# Minibinder mutants against a Morganellaceae phospholipase D

Target, phospholipase D from Morganellaceae (possibly a single domain): MNNETKIVIGFSPEGSAQKAIINTIRLAKTELRLAAYSFTSPEIVKELVAAKKRGVDVKIVVDEKGNKSKHSLSAMNTVQLAKIPIRTNGRYAIMHDKFIVVDRKTVETGSFNYSASANSRNSENAIVLYNLPEVAEVYLEHWERRWSDGTVPVMNY

Starting minibinder: SDDFEVLTVRMPKSEALKYAFKIAEGGEEAEKTLEELIEMARSGKDKKSKDEDDPDVEIIIILKK

A model of the two together, with the target as the first chain:
Amino acid sequence: MNNETKIVIGFSPEGSAQKAIINTIRLAKTELRLAAYSFTSPEIVKELVAAKKRGVDVKIVVDEKGNKSKHSLSAMNTVQLAKIPIRTNGRYAIMHDKFIVVDRKTVETGSFNYSASANSRNSENAIVLYNLPEVAEVYLEHWERRWSDGTVPVMNY
Amino acid sequence: SDDFEVLTVRMPKSEALKYAFKIAEGGEEAEKTLEELIEMARSGKDKKSKDEDDPDVEIIIILKK
Repeated sequence: MNNETKIVIGFSPEGSAQKAIINTIRLAKTELRLAAYSFTSPEIVKELVAAKKRGVDVKIVVDEKGNKSKHSLSAMNTVQLAKIPIRTNGRYAIMHDKFIVVDRKTVETGSFNYSASANSRNSENAIVLYNLPEVAEVYLEHWERRWSDGTVPVMNY
Repeated sequence: SDDFEVLTVRMPKSEALKYAFKIAEGGEEAEKTLEELIEMARSGKDKKSKDEDDPDVEIIIILKK
């Protein structure tokens, strides 16, 4: 449960990739860091907001150009209204990351953009690496660099 | 509920990480790696570590049907 190293693998469109991602978010106790390309999913946003409400330190960085749609703006606005710090990063041709680090020891990664299409229409994979702090630290260092280069989006609807 | 098949296999942590990251990369390598893991899980052919610093861990594969 809490201290066992294990690896979970799930797929889309079968539904197990999103299930694994949501379970990872629900297990967060202290800290959650998310890096994304497309960030649009109402289901995943709901779980991130729930984590914030539990007192988890949630921060999000997403690609700038890949998040100009109405669905992206809605997702970003929702997390901002919940007081989740979010930045966009426009320093790269594409910030194509898709990972979550939880409690500095659990990493979710794979092909799954955080979108409804990644769950229901696309062929995707997600892996969750539980209780591997040495791997989590490498991902957190990467996350921090993308966050530090990011900017707070102007949300004007 | 949903028709998920849950497969498990145990192996040394170092080996499990190699499988996991190859699957995360996608493409032809991921397909070959996934087929190998599924075969290991279905045949019950767990691997055991000889190194106490490389403990066995569980890989859990959630498939449809």

All structures and binding verdicts here came from computation and interface scoring, not from experiment.

## p.Leu17Ile/p.Leu63Ile

Binder Leu17, in helix 1, lay against target Leu129, and Leu63, in strand 2, against target Phe11. The mutant was superior to the starting design by the score and became the baseline. Ile17 met target Leu132 instead, Ile63 kept Phe11, and binder Glu58 came near the like-charged target Glu4. Both sites stayed hydrophobic, and β-branched isoleucine may have suited the strand, but neither mutation was tested alone.

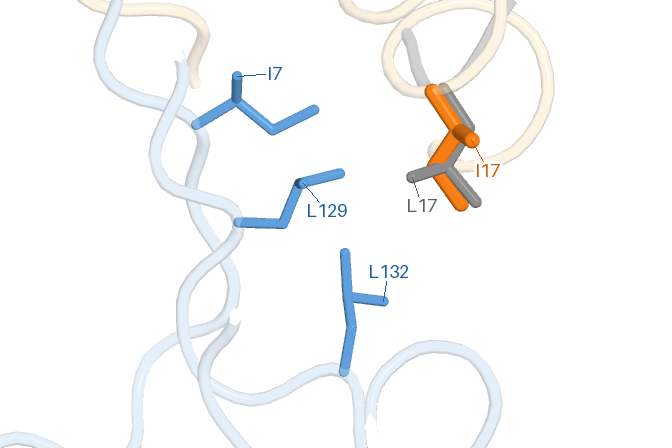
p.Leu17Ile, with the old side chain in gray, the new one in orange, and target Ile7, Leu129 and Leu132 in blue. Throughout, dashed lines are the polar contacts of just the one model drawn; the text goes by what most predictions agree on, which may be fewer bonds.

## p.Phe21Val/p.Ile23Val

In helix 1, Phe21 rested on target Ile127, Leu129 and Tyr139, while Ile23 touched target Ile9 and Ile127. By the score, this mutant was far inferior to the baseline. No reliable binding mode was predicted. Valine was probably too short to cover the hydrophobic patch beneath the Phe21 ring, although both side chains shrank together.

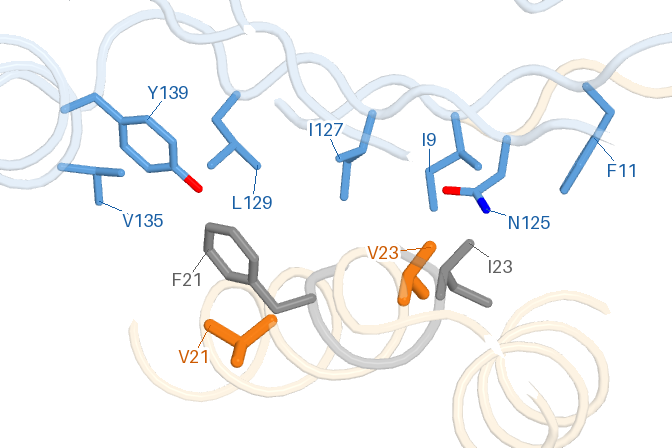
p.Phe21Val/p.Ile23Val near target Ile9, Ile127, Leu129 and Tyr139.

## p.Phe4Asn/p.Ile63Gln

Phe4, in strand 1, covered target Glu14, Gly15 and Ser16, and Ile63 contacted target Phe11. The score left the mutant about level with the baseline, which was retained. Asn4 hydrogen-bonded to the Glu14 backbone, and Gln63 still lay on Phe11. The new bond may have offset the lost ring at this polar site.

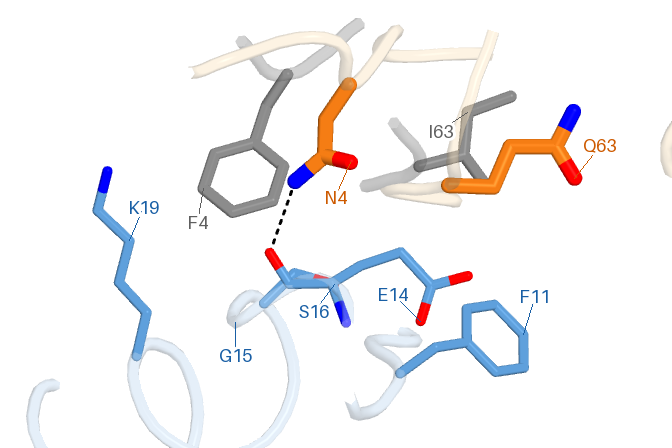
p.Phe4Asn/p.Ile63Gln beside target Phe11, Glu14, Gly15 and Ser16.

## p.Phe4Ala/p.Lys13Arg

Phe4 spanned target Glu14 to Ser16, and Lys13, in helix 1, leaned on target Leu132 and formed a salt bridge with Glu134. The pair proved far inferior by the score. Arg13 preserved both interactions, but Ala4 made no lasting contact. The binder shifted: Ala20 moved from target Ile7 to Leu129, and Phe21 left Ile127 and Leu129. Either mutation could have caused this costly-looking displacement.

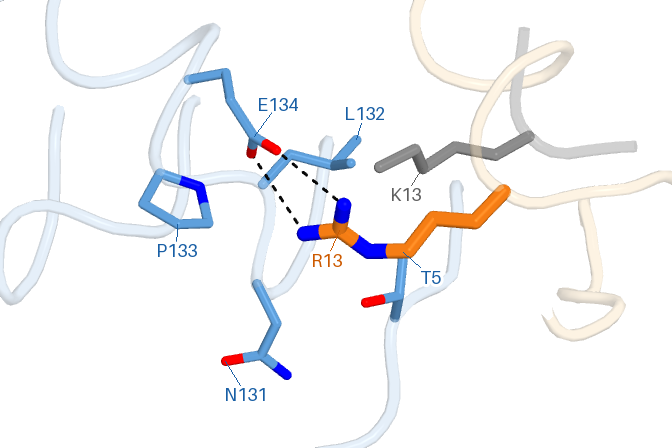
p.Lys13Arg with target Leu132 and Glu134.

## p.Ala16Pro/p.Ile61Val

Ala16, in helix 1, only grazed target Ile7, as Ile61, in strand 2, did target Ile9 and Phe11. The score rated the mutant far inferior, and the complex could not be modelled with confidence. Proline lacks a backbone amide hydrogen and may have distorted the helix, though the smaller Val61 could also have contributed.

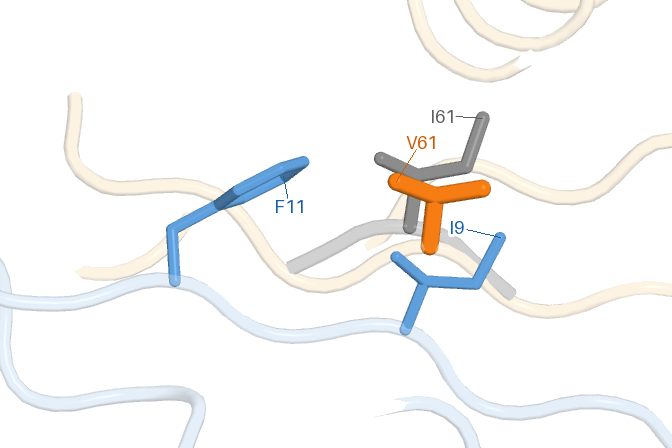
p.Ile61Val near target Ile9 and Phe11.

## p.Phe21Leu/p.Ile63Glu

Phe21 contacted target Ile127, Leu129 and Tyr139, and Ile63 sat on target Phe11. This combination was far inferior by the score. Glu63 stayed on Phe11, but Leu21 found no stable partner. Binder Ile23 lost target Ile9 and Ala24 lost Ile127, despite new packing by Ala20, Ile59 and Ile61. Leucine apparently could not replace the broad aromatic ring, and a charge beside Phe11 may have added a penalty.

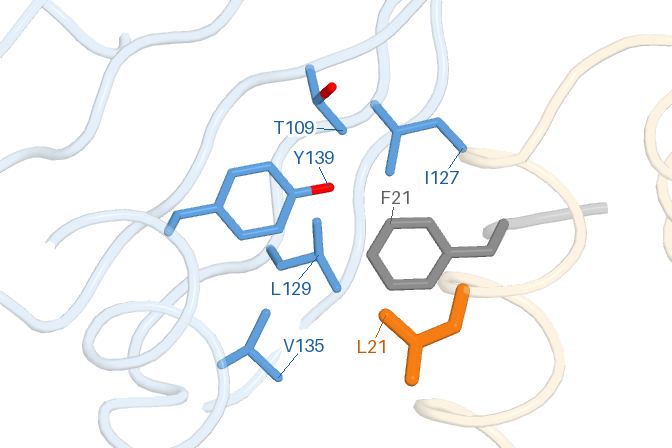
p.Phe21Leu facing target Ile127, Leu129 and Tyr139.

## p.Ile59Trp/p.Lys64Leu

Along strand 2, Ile59 touched target Ile9, and Lys64 lay against target Glu14. Scoring placed the mutant far below the baseline, with no dependable docked arrangement. Tryptophan may have been too bulky beside Ile9, while leucine removed a positive charge near an acidic residue.

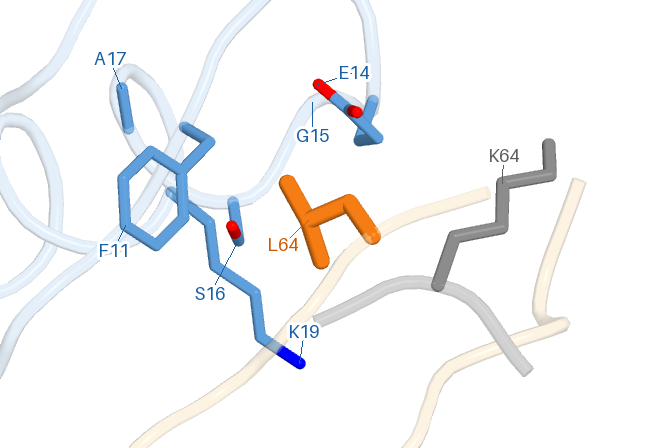
p.Lys64Leu, overlaid on the earlier design's pose, near target Phe11 and Glu14.

## p.Phe4Met/p.Ala20Asn

Phe4 lay over target Glu14, Gly15 and Ser16, and Ala20, in helix 1, faced target Ile7. The result was far inferior by the score, and the binder's placement was uncertain. A larger, polar amide against Ile7 was plausibly hard to accommodate, but its effect could not be separated from that of Met4.

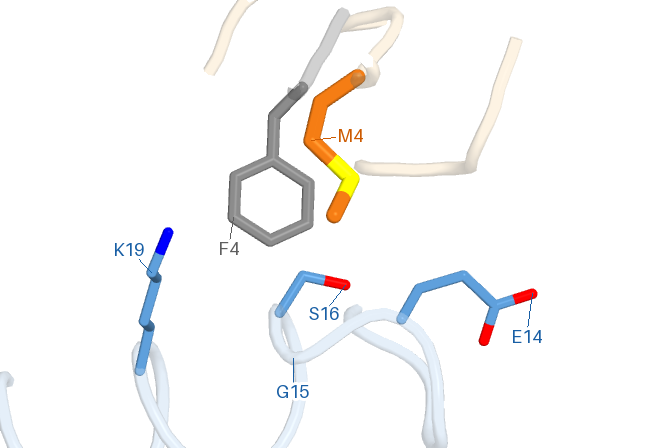
p.Phe4Met alongside target Glu14, Gly15, Ser16 and Lys19.

## p.Ala24Gln/p.Ile60Met

Ala24, in helix 1, touched target Ile127. Ile60, in strand 2, contacted target Val8 and made backbone hydrogen bonds with Ile7 and Ile9. By the score, the mutant was inferior. All these interactions survived, Met60 also reached target Lys6, and binder Glu58 no longer neighboured target Glu4. The contacts therefore did not explain the decline, although methionine generally favors a strand less than isoleucine does.

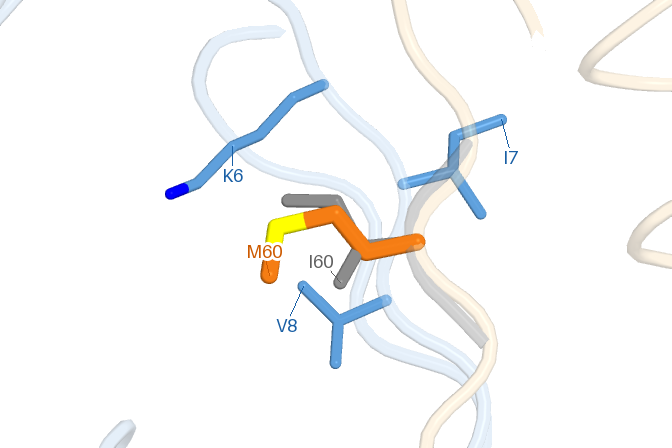
p.Ile60Met against target Lys6, Ile7 and Val8.

## p.Lys13Trp/p.Ile59Ala

Lys13 engaged target Leu132 and Glu134, and Ile59 rested on target Ile9. This mutant emerged far inferior by the score and had no credible predicted pose. Tryptophan could not form the salt bridge, and alanine probably left a gap beside Ile9, so either loss may have mattered.

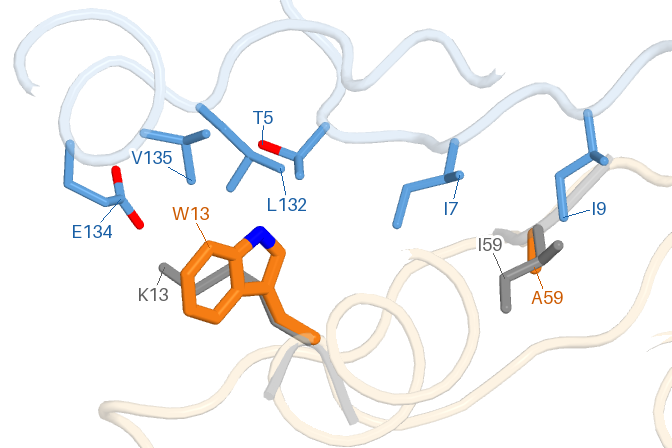
p.Lys13Trp/p.Ile59Ala, overlaid on the earlier design's pose, with target Ile9, Leu132 and Glu134.

## p.Arg10Lys/p.Ala20Leu/p.Phe21Leu

Arg10, in strand 1, brushed target Glu4. Ala20 contacted target Ile7, and Phe21 covered target Ile127, Leu129 and Tyr139. Against the baseline, the triple mutant scored as far inferior, and modelling gave no trustworthy complex. Lys10 conserved the charge, so crowding by Leu20 and loss of the Phe21 ring seemed the likelier causes.

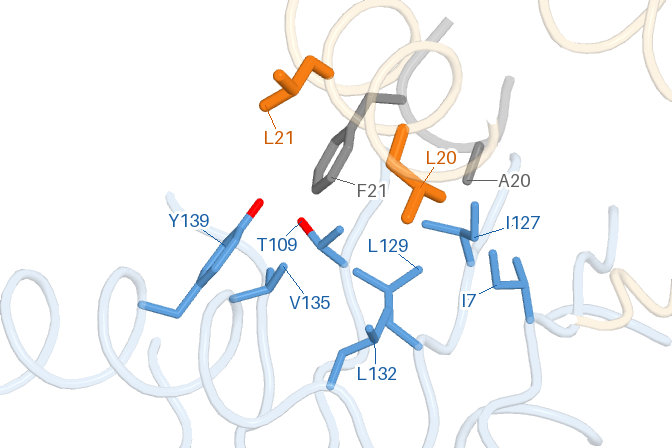
p.Ala20Leu/p.Phe21Leu near target Ile7, Ile127, Leu129 and Tyr139.

## p.Phe21Leu/p.Leu37Glu

Phe21 occupied the patch around target Ile127, Leu129 and Tyr139, whereas Leu37, in helix 2, made only marginal contact with target Ile9. The score marked the pair as far inferior. No convincing pose emerged. The missing ring was again a suspect, and Glu37 may have brought a charge into hydrophobic surroundings.

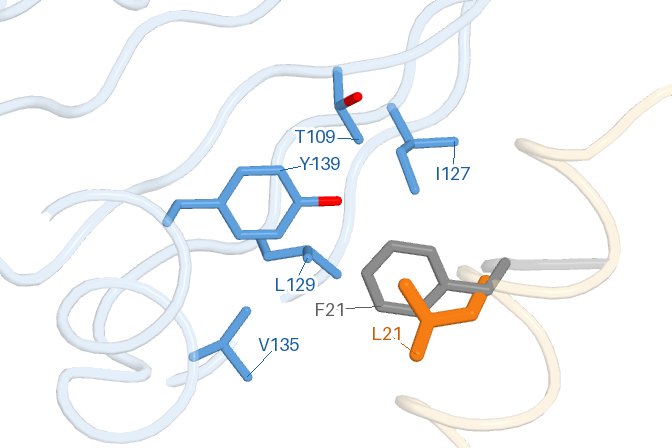
p.Phe21Leu with target Ile127, Leu129, Val135 and Tyr139.

## p.Ala24His/p.Lys64Asp

Ala24 sat against target Ile127, and Lys64 against target Glu14. Judged by the score, the mutant was far inferior. His24 lay on target Thr109 and Gly110 and hydrogen-bonded to Thr109, but binder Phe21 lost Ile127. Asp64 remained beside Glu14. Disturbed helix packing and the pairing of acidic side chains may have outweighed the new bond.

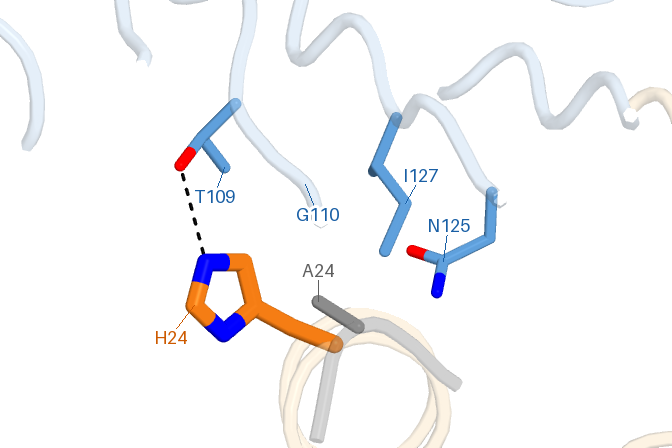
p.Ala24His among target Thr109, Gly110, Asn125 and Ile127.

## p.Lys13Arg/p.Glu58Ile/p.Ile59Val

Lys13 contacted target Leu132 and Glu134. In strand 2, Glu58 lay near target Glu4 and bonded through its backbone to Ile7, while Ile59 touched Ile9. These mutations together were far inferior by the score, leaving the binding mode unresolved. Removing the like-charge pair was evidently not enough, and the earlier contacts pointed to no clear culprit.

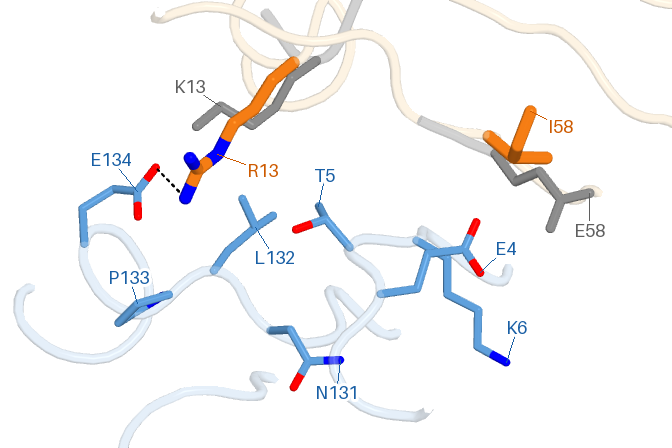
p.Lys13Arg/p.Glu58Ile near target Glu4, Lys6, Leu132 and Glu134.

## p.Ile23Val/p.Ala30Gly/p.Val57Ile

Ile23 touched target Ile9 and Ile127, Ala30 in helix 2 had no persistent target contact, and Val57 in strand 2 met target Thr5. The score found this mutant superior, and it became the baseline. Val23 kept only Ile9, Gly30 stayed clear of the target, and Ile57 reached Ile7 as well as Thr5. That added hydrophobic packing may have helped, though no mutation was isolated. Tolerance of Val23 here also implicated Val21 in the earlier double-valine result.

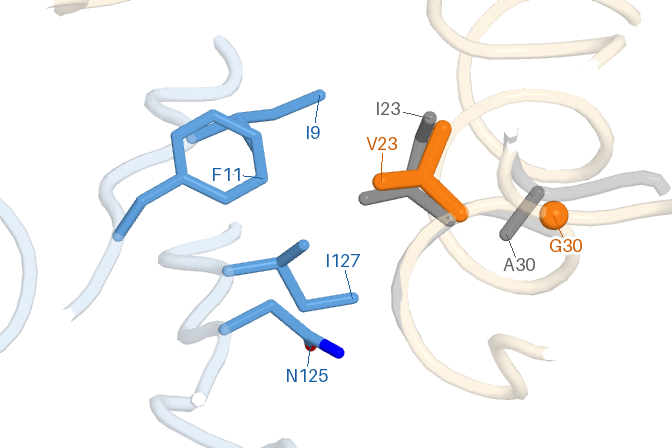
p.Ile23Val/p.Ala30Gly with target Ile9, Phe11 and Ile127.

## p.Lys50Asp/p.Asp54Asn

Lys50 and Asp54 belonged to a binder loop, and neither consistently touched the target. The mutant was essentially equivalent by the score, so the baseline stood. Asp50 and Asn54 also remained off the interface, which probably explained why the altered charges mattered little.

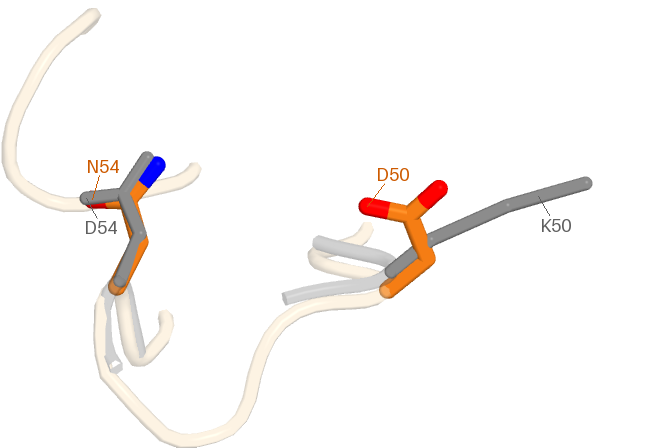
p.Lys50Asp/p.Asp54Asn, with no target residue near enough to be drawn.

## p.Ala16Met/p.Glu58Lys

Ala16 lightly touched target Ile7, and Glu58, close to target Glu4, shared a backbone hydrogen bond with Ile7. The outcome by the score was far inferior to the baseline. The binder could not be reliably positioned. Although lysine might have complemented Glu4, target Lys6 was also nearby, and methionine may have overfilled the space at position 16.

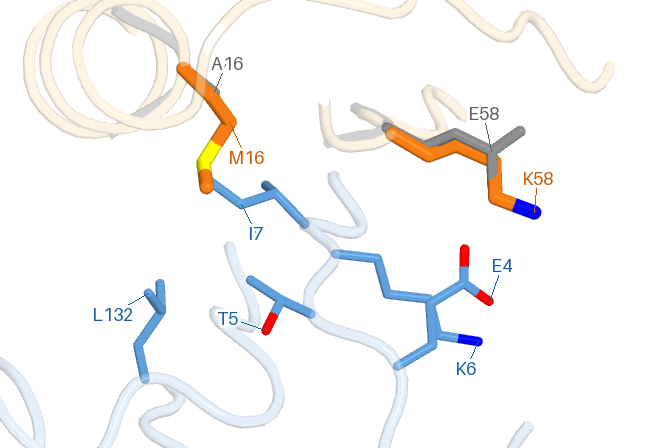
p.Ala16Met/p.Glu58Lys beside target Glu4, Lys6, Ile7 and Leu132.

## p.Phe4Ala/p.Ala24Val/p.Glu58Gln

In this baseline, Phe4 contacted target Glu14, Gly15, Ser16 and Lys19. Ala24 touched target Ile127, and Glu58 bonded to the target Ile7 backbone near Glu4. The mutant ranked as inferior by the score. Gln58 kept the bond without the like charge, and Val24 added target Gly110, but Ala4 lost its hold and binder Val23 left target Ile9. These losses may have outweighed the gains.

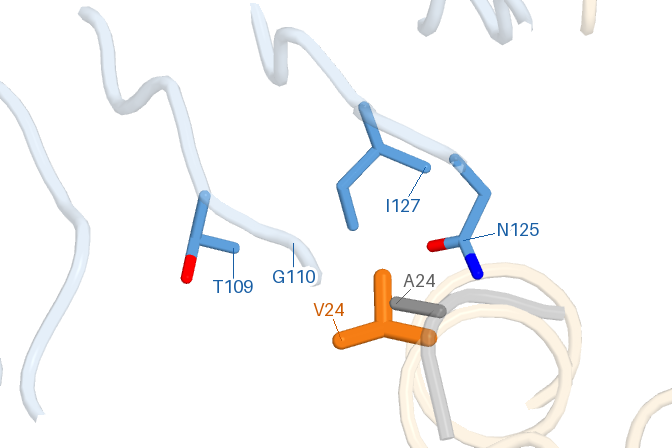
p.Ala24Val near target Thr109, Gly110 and Ile127.

## p.Phe4Met/p.Phe21Ala

Phe4 lay across target Glu14, Gly15, Ser16 and Lys19, and Phe21 across target Ile127, Leu129, Val135 and Tyr139. Replacing both gave a mutant far inferior by the score. Met4 retained only Glu14, and Ala21 had no sustained contact. Target Ile127 was touched by binder Val23 instead of Ala24. The loss of packing at both aromatic sites probably accounted for the fall.

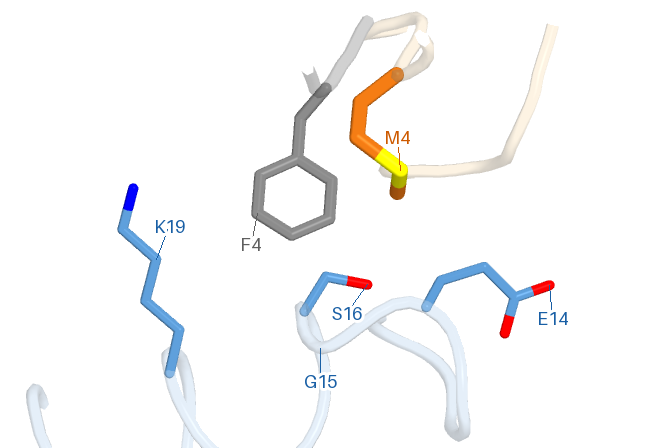
p.Phe4Met with target Glu14, Gly15, Ser16 and Lys19.

## The final design and the target's preferences

The best design carried p.Leu17Ile/p.Ile23Val/p.Ala30Gly/p.Val57Ile/p.Leu63Ile. It was far superior to the start by the score, and its interface was predicted with confidence.

Final minibinder: SDDFEVLTVRMPKSEAIKYAFKVAEGGEEGEKTLEELIEMARSGKDKKSKDEDDPDIEIIIIIKK

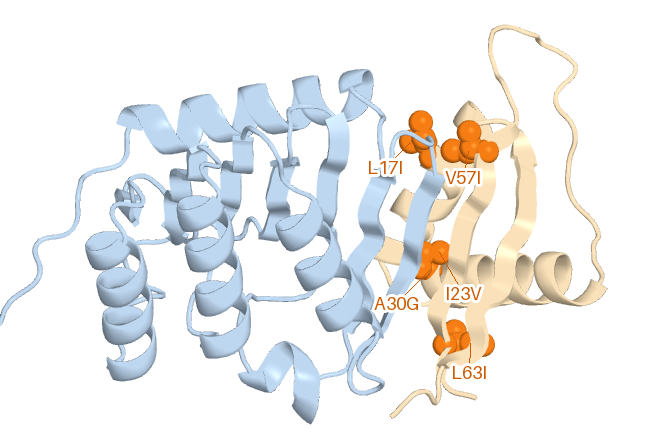
The whole final complex, with the target in pale blue, the binder in pale orange and side chains differing from the start as orange spheres.

The predictions favored a binder strand paired with target Ile7 and Ile9 through the backbones of Glu58, Ile60 and Ile62. Isoleucines at binder positions 57, 59, 60, 62 and 63 covered target Thr5, Ile7, Val8, Ile9, Phe11 and Ser16, with helix 2 adding Leu34 against Phe11.

On helix 1, they favored the large aromatic Phe21 over target Ile127, Leu129, Val135 and Tyr139, alanines at 16, 20 and 24, and modest aliphatic side chains at 17 and 23. At the margins, the preferred arrangement placed binder Lys13 by target Glu134, Lys64 by Glu14, and Phe4 over Glu14 to Ser16, where a hydrogen-bonding asparagine was also tolerated.

Since mutations always came in groups, the warnings remained inferences. The predictions disfavored shrinking Phe21, replacing those helix alanines with bulkier residues or proline, resizing Ile59, substituting Lys13 or Lys64, and placing acids at 37, 63 or 64. Mutants that removed the acid at 58 or altered the remote loop brought no predicted gain.